Side-chain changes in a minibinder against a DUF393 domain-containing protein

The target was a DUF393 domain-containing protein from an Actinomycetota bacterium.

Target sequence: MTPSLQPLVVIYDGDCRFCRAFAQIARRVARPPGIRLLPFDDPRAARILEVVPEEVRHMSVHAADSRGLASATEAFRLILTRLRGGRLLLATGVHRVYPVVARNRSLIGRFVPDLPRPPVA

Starting binder sequence: DKEDLKFILSLFEIALDILEKFVKKREKKLDEDKEDAKEEFELYYYIFRYLEYFLKKMGKFVKYDKDLKEEYDEISKRFYKIRFSFLKLIKKYN

Folding the sequences together gives this model.
């Protein structure tokens, strides 16, 4: 059996308009082998997040691969490395604004298109 | 709320700084890695589209406050200037 790279599993807030818009962009521009997008309420997300304390489990985005689970700013960095053009965007330091954006995502979402959740694959 | 709108405008300015850096960096490297540039333009194309929606939505909320409207108008002019430069880059790669 030849080992192959697995998709990055991204766990996000499916009730947040900003978060859904980000997820839609990420799905469309992900490099192979791609990104699997799971909203917080998906049973597969619950299993992956068991290692995260319950009280902070849904306060940030998470990203999982064969090396483990990343959260918040570190997850955002990892996600960007998997997007076409994401490394150049990351080089601007954009990931440093993640905590401010995440803390205010409901307010920001009022100015973002109301897009559907990406398909769960 | 006026403070929320000020905050939103400041976030938009940070986004503009990021996009301007991208456009200027790519303008200096016009002939390098044309296939990679096409992929990069795809991500930024979506970002510009969503930021334009964001800008138009902000316009509806700031029109009732003279100071916010002035700040918004400056940011709007800057956005479309950067967007124009981006579209020129796309044309040169097509």
């Amino acid at each position: 059996m030849t080992p192959s790279l697995q998709p990055l599993v991204v766990i996000y807030d499916g009730d947040c308009r900003f978060c859904r818009a980000f997820a839609q962009i990420a799905r469309r521009v992900a490099r192979p082998p791609g990104i699997r997008l799971l909203p917080f309420d998906d049973p597969r997300a619950a299993r992956i997040l068991e290692v995260v304390p319950e009280e902070v489990r849904h306060m940030s985005v998470h990203a999982a691969d064969s090396r483990g689970l990343a959260s918040a700013t570190e997850a955002f960095r990892l996600i960007l490395t998997r997007l076409r053009g994401g490394r150049l965007l990351l080089a601007t330091g954009v990931h440093r604004v993640y905590p401010v954006v995440a803390r205010n995502r409901s307010l920001i979402g009022r100015f973002v298109p109301d897009l559907p959740r990406p398909p769960v694959a | 709320d006026k403070e929320d709108l000020k905050f939103i405008l400041s976030l938009f300015e940070i986004a503009l700084d990021i996009l301007e850096k991208f456009v200027k960096k790519r303008e200096k490297k016009l002939d390098e890695d044309k296939e990679d540039a096409k992929e990069e333009f795809e991500l930024y194309y979506y970002i510009f589209r969503y930021l334009e929606y964001f800008l138009k939505k902000m316009g509806k909320f700031v029109k009732y406050d003279k100071d916010l409207k002035e700040e918004y108008d400056e940011i709007s002019k800057r956005f479309y200037k950067i967007r124009f430069s981006f579209l020129k880059l796309i044309k040169k790669y097509n």

All structures and outcomes were computed, and none was measured by experiment.

1. The first round put isoleucine in place of Arg26, a residue in the binder's first helix with no steady target contact. The variant was predicted to far outperform the starting design and became the baseline. Ile26 lay against target Leu88, while binder Lys21 reached target Thr92 and binder Lys25 reached target Ala91 and Thr92. A branched hydrocarbon probably suited this largely nonpolar patch better than a flexible, charged side chain.

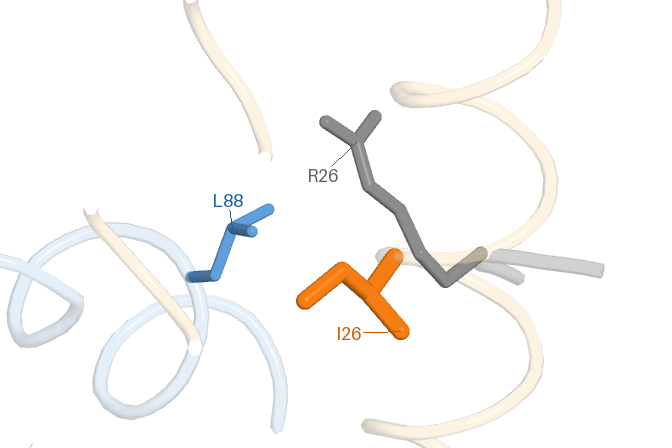
Isoleucine in place of binder Arg26 near target Leu88, with the old side chain gray, the new one orange and target residues blue. These views use one predicted model apiece and draw its polar contacts as dashes; a bond that most other predictions lack is treated as absent in the text.

2. Tyrosine replaced binder Lys21, which touched target Thr92, and aspartate replaced Glu40, a second-helix residue that touched target Leu88 and hydrogen-bonded to the backbone of target Gly85. After these changes, the binder was predicted to bind far more loosely, and both were dropped. Tyr21 kept its contact and Asp40 kept the hydrogen bond, but Asp40 lost target Leu88, and binder Lys25 lost target Ala91 and Thr92. The new ring may have displaced Lys25, although neither change was isolated.

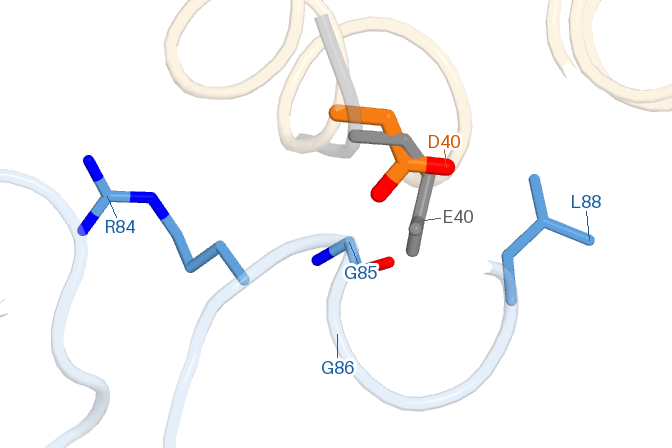
Aspartate in place of binder Glu40, with target Arg84, Gly85, Gly86 and Leu88.

3. Tryptophan replaced binder Ile8, which rested against target Leu107, Ile108 and Phe111, and tyrosine replaced Glu40, beside target Gly85 and Leu88. This variant was modelled as binding far less tightly than the baseline and was discarded. It could not be placed reliably on the target, so its contacts were unknown. Either large ring may have been too bulky for its site.

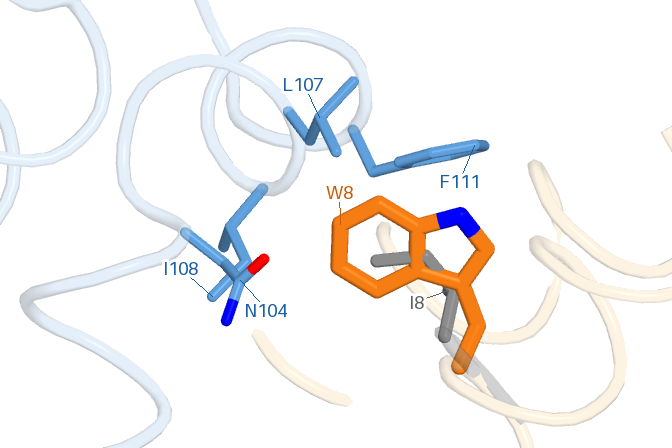
Tryptophan in place of binder Ile8, with target Asn104, Leu107, Ile108 and Phe111.

4. Leucine replaced binder Lys25, which touched target Ala91 and Thr92, and aspartate replaced Glu39, next to target Arg84. Phenylalanine replaced Tyr50, which met target Ala21, Ile25 and Leu115. The result was a tighter predicted binder and became the baseline. Leu25 contacted target Leu88 and Ala91, Asp39 formed a salt bridge with target Arg84, and Phe50 settled against target Phe18, Ala21 and Val112. Better nonpolar packing plausibly outweighed the loss of binder Tyr44's hydrogen bonds to the target backbone, but no single change could be credited.

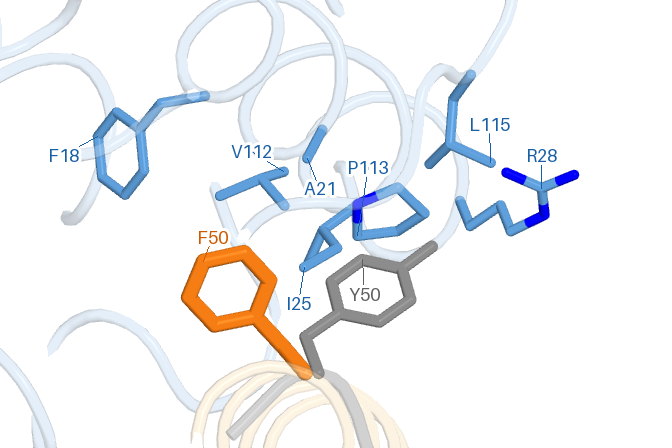
Phenylalanine in place of binder Tyr50, with target residues including Phe18, Ala21, Ile25 and Val112.

5. Glutamate replaced binder Asp39, the partner of target Arg84, and valine replaced Leu43, which touched target Val29, Arg84 and Gly85. Glutamate also replaced Phe54, which lay against target Ile108, Phe111 and Val112. Predicted binding decreased, and the baseline stood. Glu39 lost the salt bridge, Val43 lost target Gly85, and Glu54 only grazed the target. Putting a charge where a ring had covered nonpolar residues was a likely cost, which new salt bridges to target Arg31 and Arg110 did not offset.

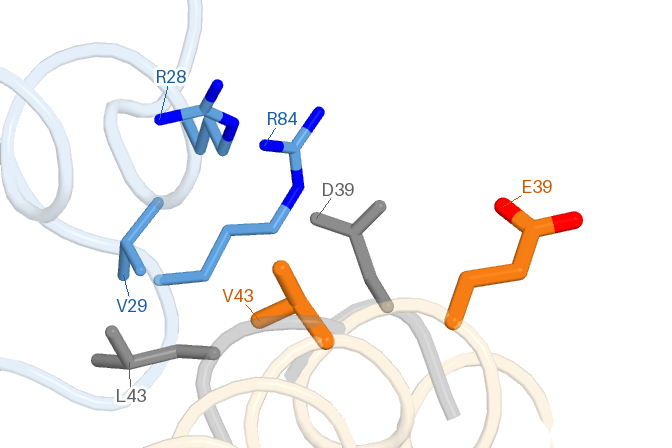
Valine in place of binder Leu43 and glutamate in place of Asp39, with the old binder laid onto the new pose beside target Arg28, Val29 and Arg84.

6. Glutamine replaced binder Ile14, which only brushed target Val97, and isoleucine replaced Phe50, which met target Phe18, Ala21 and Val112. Predicted binding paralleled the baseline, and neither change was kept. Gln14 stayed marginal, while Ile50 traded the ring's contacts for target Pro113. Position 50 apparently did not require an aromatic side chain.

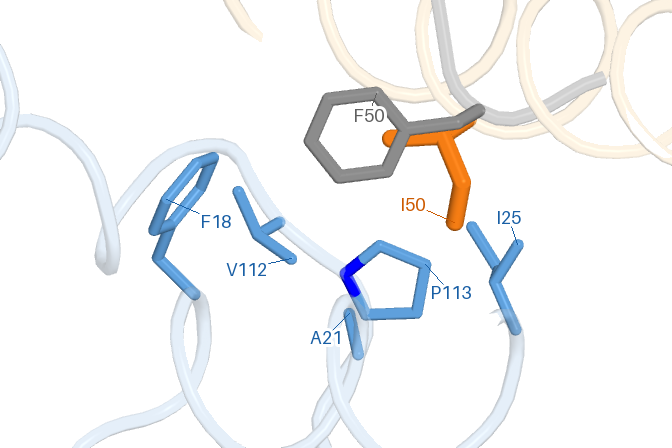
Isoleucine in place of binder Phe50, with target Phe18, Ala21, Ile25, Val112 and Pro113.

7. Proline replaced Lys57, which lay against target Phe111 from the binder's second helix. After this change, the binder was expected to bind far more loosely, and lysine was retained. Pro57 scarcely reached the target, binder Tyr53 lost target Phe111 and Val112, and binder Ile47 lost target Leu89. Proline cannot donate a backbone hydrogen bond, so it probably distorted the helix carrying these residues.

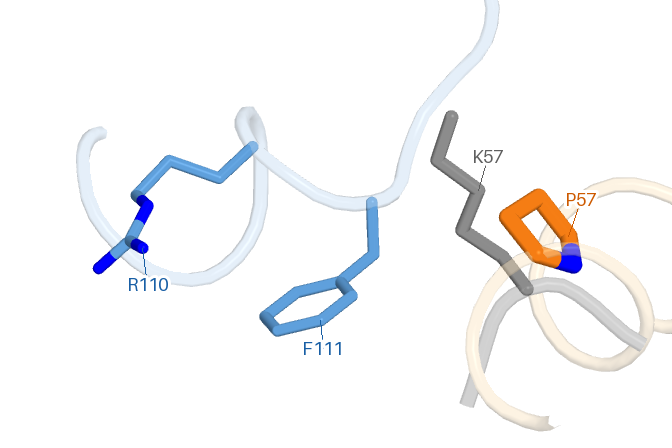
Proline in place of binder Lys57, with target Arg110 and Phe111.

8. Tyrosine replaced binder Ile18, which touched target Thr92, Val94 and Val97, and glycine replaced Glu40, which contacted target Gly85 and Leu88. The variant was predicted to bind more tightly and became the baseline. Tyr18 kept the old contacts and added target Gly93, and binder Leu25 reached target Thr92. Gly40 gave up the hydrogen bond to target Gly85 and made little contact. The broader ring may have covered the surface better, or removing the glutamate may have eased the approach.

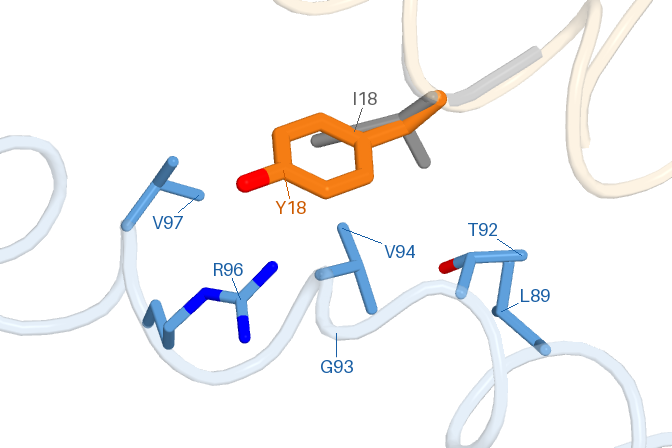
Tyrosine in place of binder Ile18, with target residues including Thr92, Gly93, Val94 and Val97.

9. Arginine replaced binder Lys2, which had no steady target contact. Glutamate replaced Ile14 and leucine replaced Asp36, residues that skimmed target Val97 and Leu88, respectively. The result was as tight a predicted binder as the baseline and was not adopted. Arg2 stayed clear of the target, while Glu14 and Leu36 made fuller contact with the same neighbours. These peripheral contacts seemed to add little.

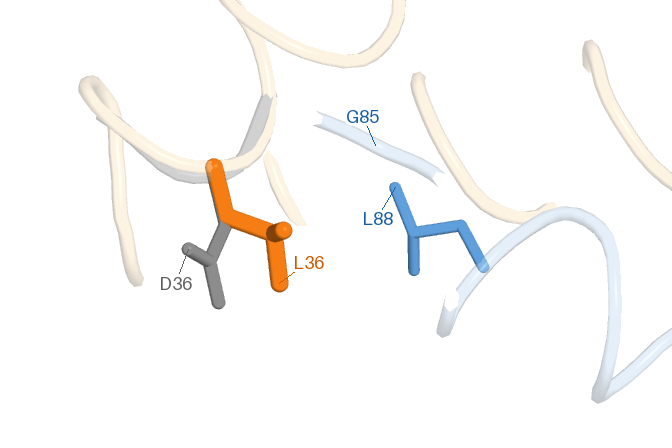
Leucine in place of binder Asp36, with target Gly85 and Leu88.

10. Leucine replaced both binder Ile8, beside target Leu107, Ile108 and Phe111, and Met58, beside target Phe111. Valine replaced the binder's own Leu89, a third-helix residue without steady target contact. Predicted binding was essentially unchanged, and the baseline stood. Leu8 and Leu58 reproduced the old contacts and Val89 made none, consistent with similarly sized nonpolar side chains being interchangeable here.

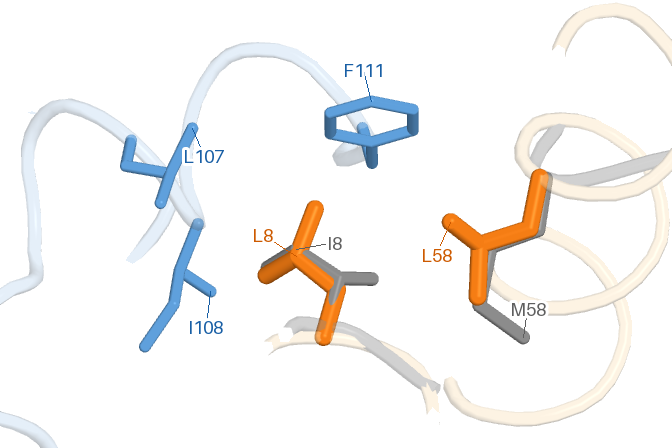
Leucine in place of binder Ile8 and Met58, with target Leu107, Ile108 and Phe111.

11. Phenylalanine replaced binder Leu25, which touched target Leu88, Ala91 and Thr92. Lysine replaced Asp39, beside target Arg84, and tryptophan replaced Phe61, beside target Phe111. The variant was predicted to underperform the baseline by a wide margin and was dropped. Phe25 lost target Leu88, Lys39 and Trp61 hardly met their partners, and binder Phe7 lost target Val100. Oversized rings or repulsion between lysine and arginine could each have contributed.

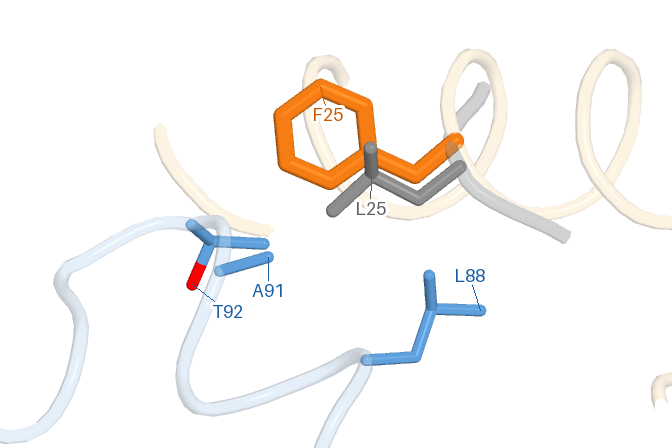
Phenylalanine in place of binder Leu25, with target Leu88, Ala91 and Thr92.

12. Leucine replaced binder Ile8, against target Leu107, Ile108 and Phe111, and valine replaced Ala15, which had no steady target contact. After these changes, the binder was expected to bind as before, and neither was kept. Leu8 lost target Ile108 but held the others, and Val15 stayed off the target. The remaining nonpolar packing apparently sufficed.

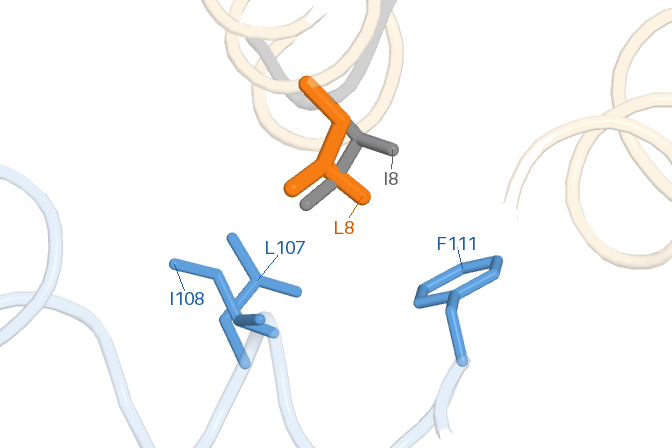
Leucine in place of binder Ile8, with target Leu107, Ile108 and Phe111.

13. Asparagine replaced binder Asp39, which touched target Arg84, and lysine replaced Glu42, which touched target Val29 and formed a salt bridge with that arginine. The variant was modelled as binding about as tightly as the baseline and was not adopted. Asn39 still met target Arg84, and Lys42 kept target Val29 but brought a positive charge near the arginine. Charge pairing at this loop therefore seemed dispensable.

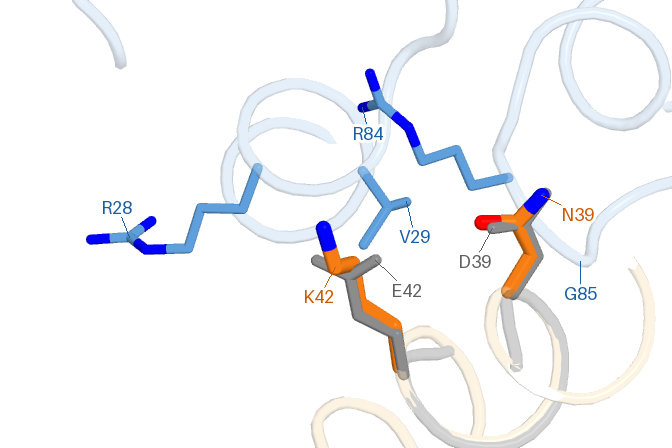
Lysine in place of binder Glu42 and asparagine in place of Asp39, with target Arg28, Val29, Arg84 and Gly85.

14. Leucine replaced binder Ile8, in its site by target Leu107, Ile108 and Phe111, and glutamate replaced Phe61, which also touched target Phe111. The resulting binder matched the baseline in predicted affinity, and the baseline stood. Both new residues kept the old contacts. Position 61 probably lay near enough to solvent to tolerate a charge.

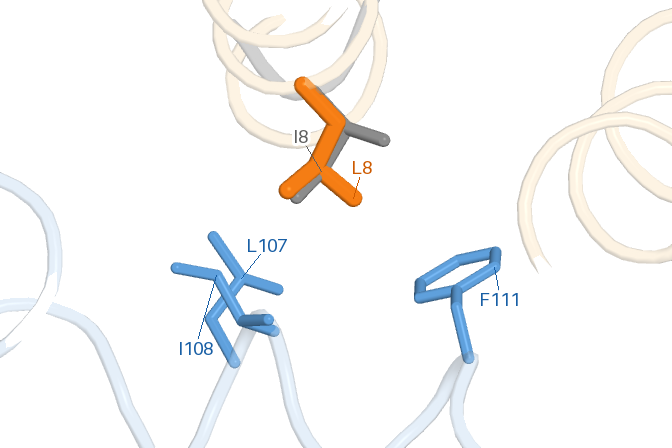
Leucine in place of binder Ile8, with target Leu107, Ile108 and Phe111.

15. Glutamate replaced binder Lys21, which touched target Thr92 and sat near the like-charged target Arg96. Leucine replaced Tyr46, against target Ile25, Arg28 and Val29, and arginine replaced Tyr53, against target Phe111, Val112 and Pro113. Predicted binding showed no clear change, and none was kept. Glu21 removed the like-charge pairing, Leu46 lost target Val29, and Arg53 retained only target Pro113. Electrostatic relief may have balanced the lost packing, or each effect may have been small.

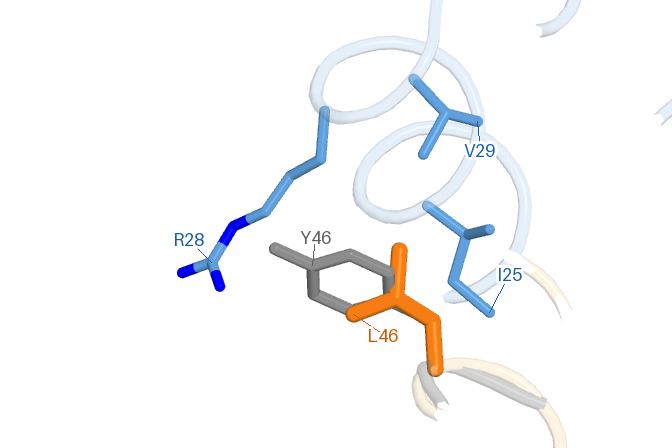
Leucine in place of binder Tyr46, with target Ile25, Arg28 and Val29.

16. Leucine replaced binder Ile8, beside target Leu107, Ile108 and Phe111, and arginine replaced Tyr18, which covered target Thr92, Gly93, Val94 and Val97. Aspartate replaced Glu27, which had no steady target contact. Predicted binding paralleled the baseline, which was retained. Leu8 kept its contacts and Asp27 made none. Arg18 lost target Gly93 and Val97 and approached target Arg96, but a new hydrogen bond to the backbone of target Thr92 may have compensated.

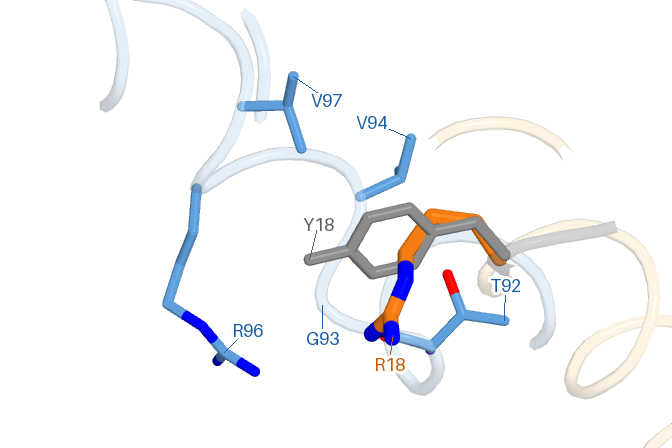
Arginine in place of binder Tyr18, with target Thr92, Gly93, Val94, Arg96 and Val97.

The best design was the baseline from round 8, carrying Tyr18, Leu25, Ile26, Asp39, Gly40 and Phe50. It was predicted to bind far more tightly than the starting design, with a confidently modelled interface.

Final binder sequence: DKEDLKFILSLFEIALDYLEKFVKLIEKKLDEDKEDAKDGFELYYYIFRFLEYFLKKMGKFVKYDKDLKEEYDEISKRFYKIRFSFLKLIKKYN

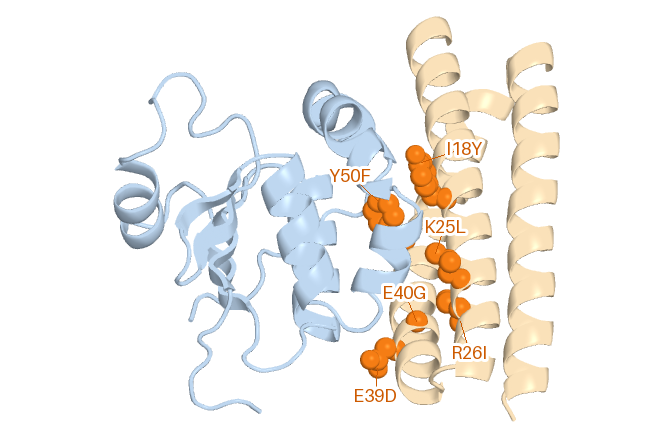
The final complex, with the target pale blue, the binder pale orange and side chains that differ from the start as orange spheres.

Overall, the predictions favored nonpolar coverage of two target regions by intact binder helices. Around target Leu88, Ala91 and Thr92, they favored aliphatic side chains at binder positions 25 and 26, with tyrosine or arginine nearby at 18. Ile26 was the only improvement tested alone, although it no longer touched the target steadily in the final model. Around target Leu107, Ile108 and Phe111, they favored isoleucine or leucine at binder position 8, phenylalanine at 54 and methionine or leucine at 58. Binder positions 46 and 50 accepted aromatic or aliphatic residues, and salt bridges to target Arg84 appeared optional.

The clearest thing to avoid was proline at binder position 57. The predictions also disfavored variants with large rings at binder positions 8, 21, 25 or 40, tryptophan at 61, aspartate at 40, lysine at 39, valine at 43 or glutamate at 54, although each of these was tested only alongside other changes.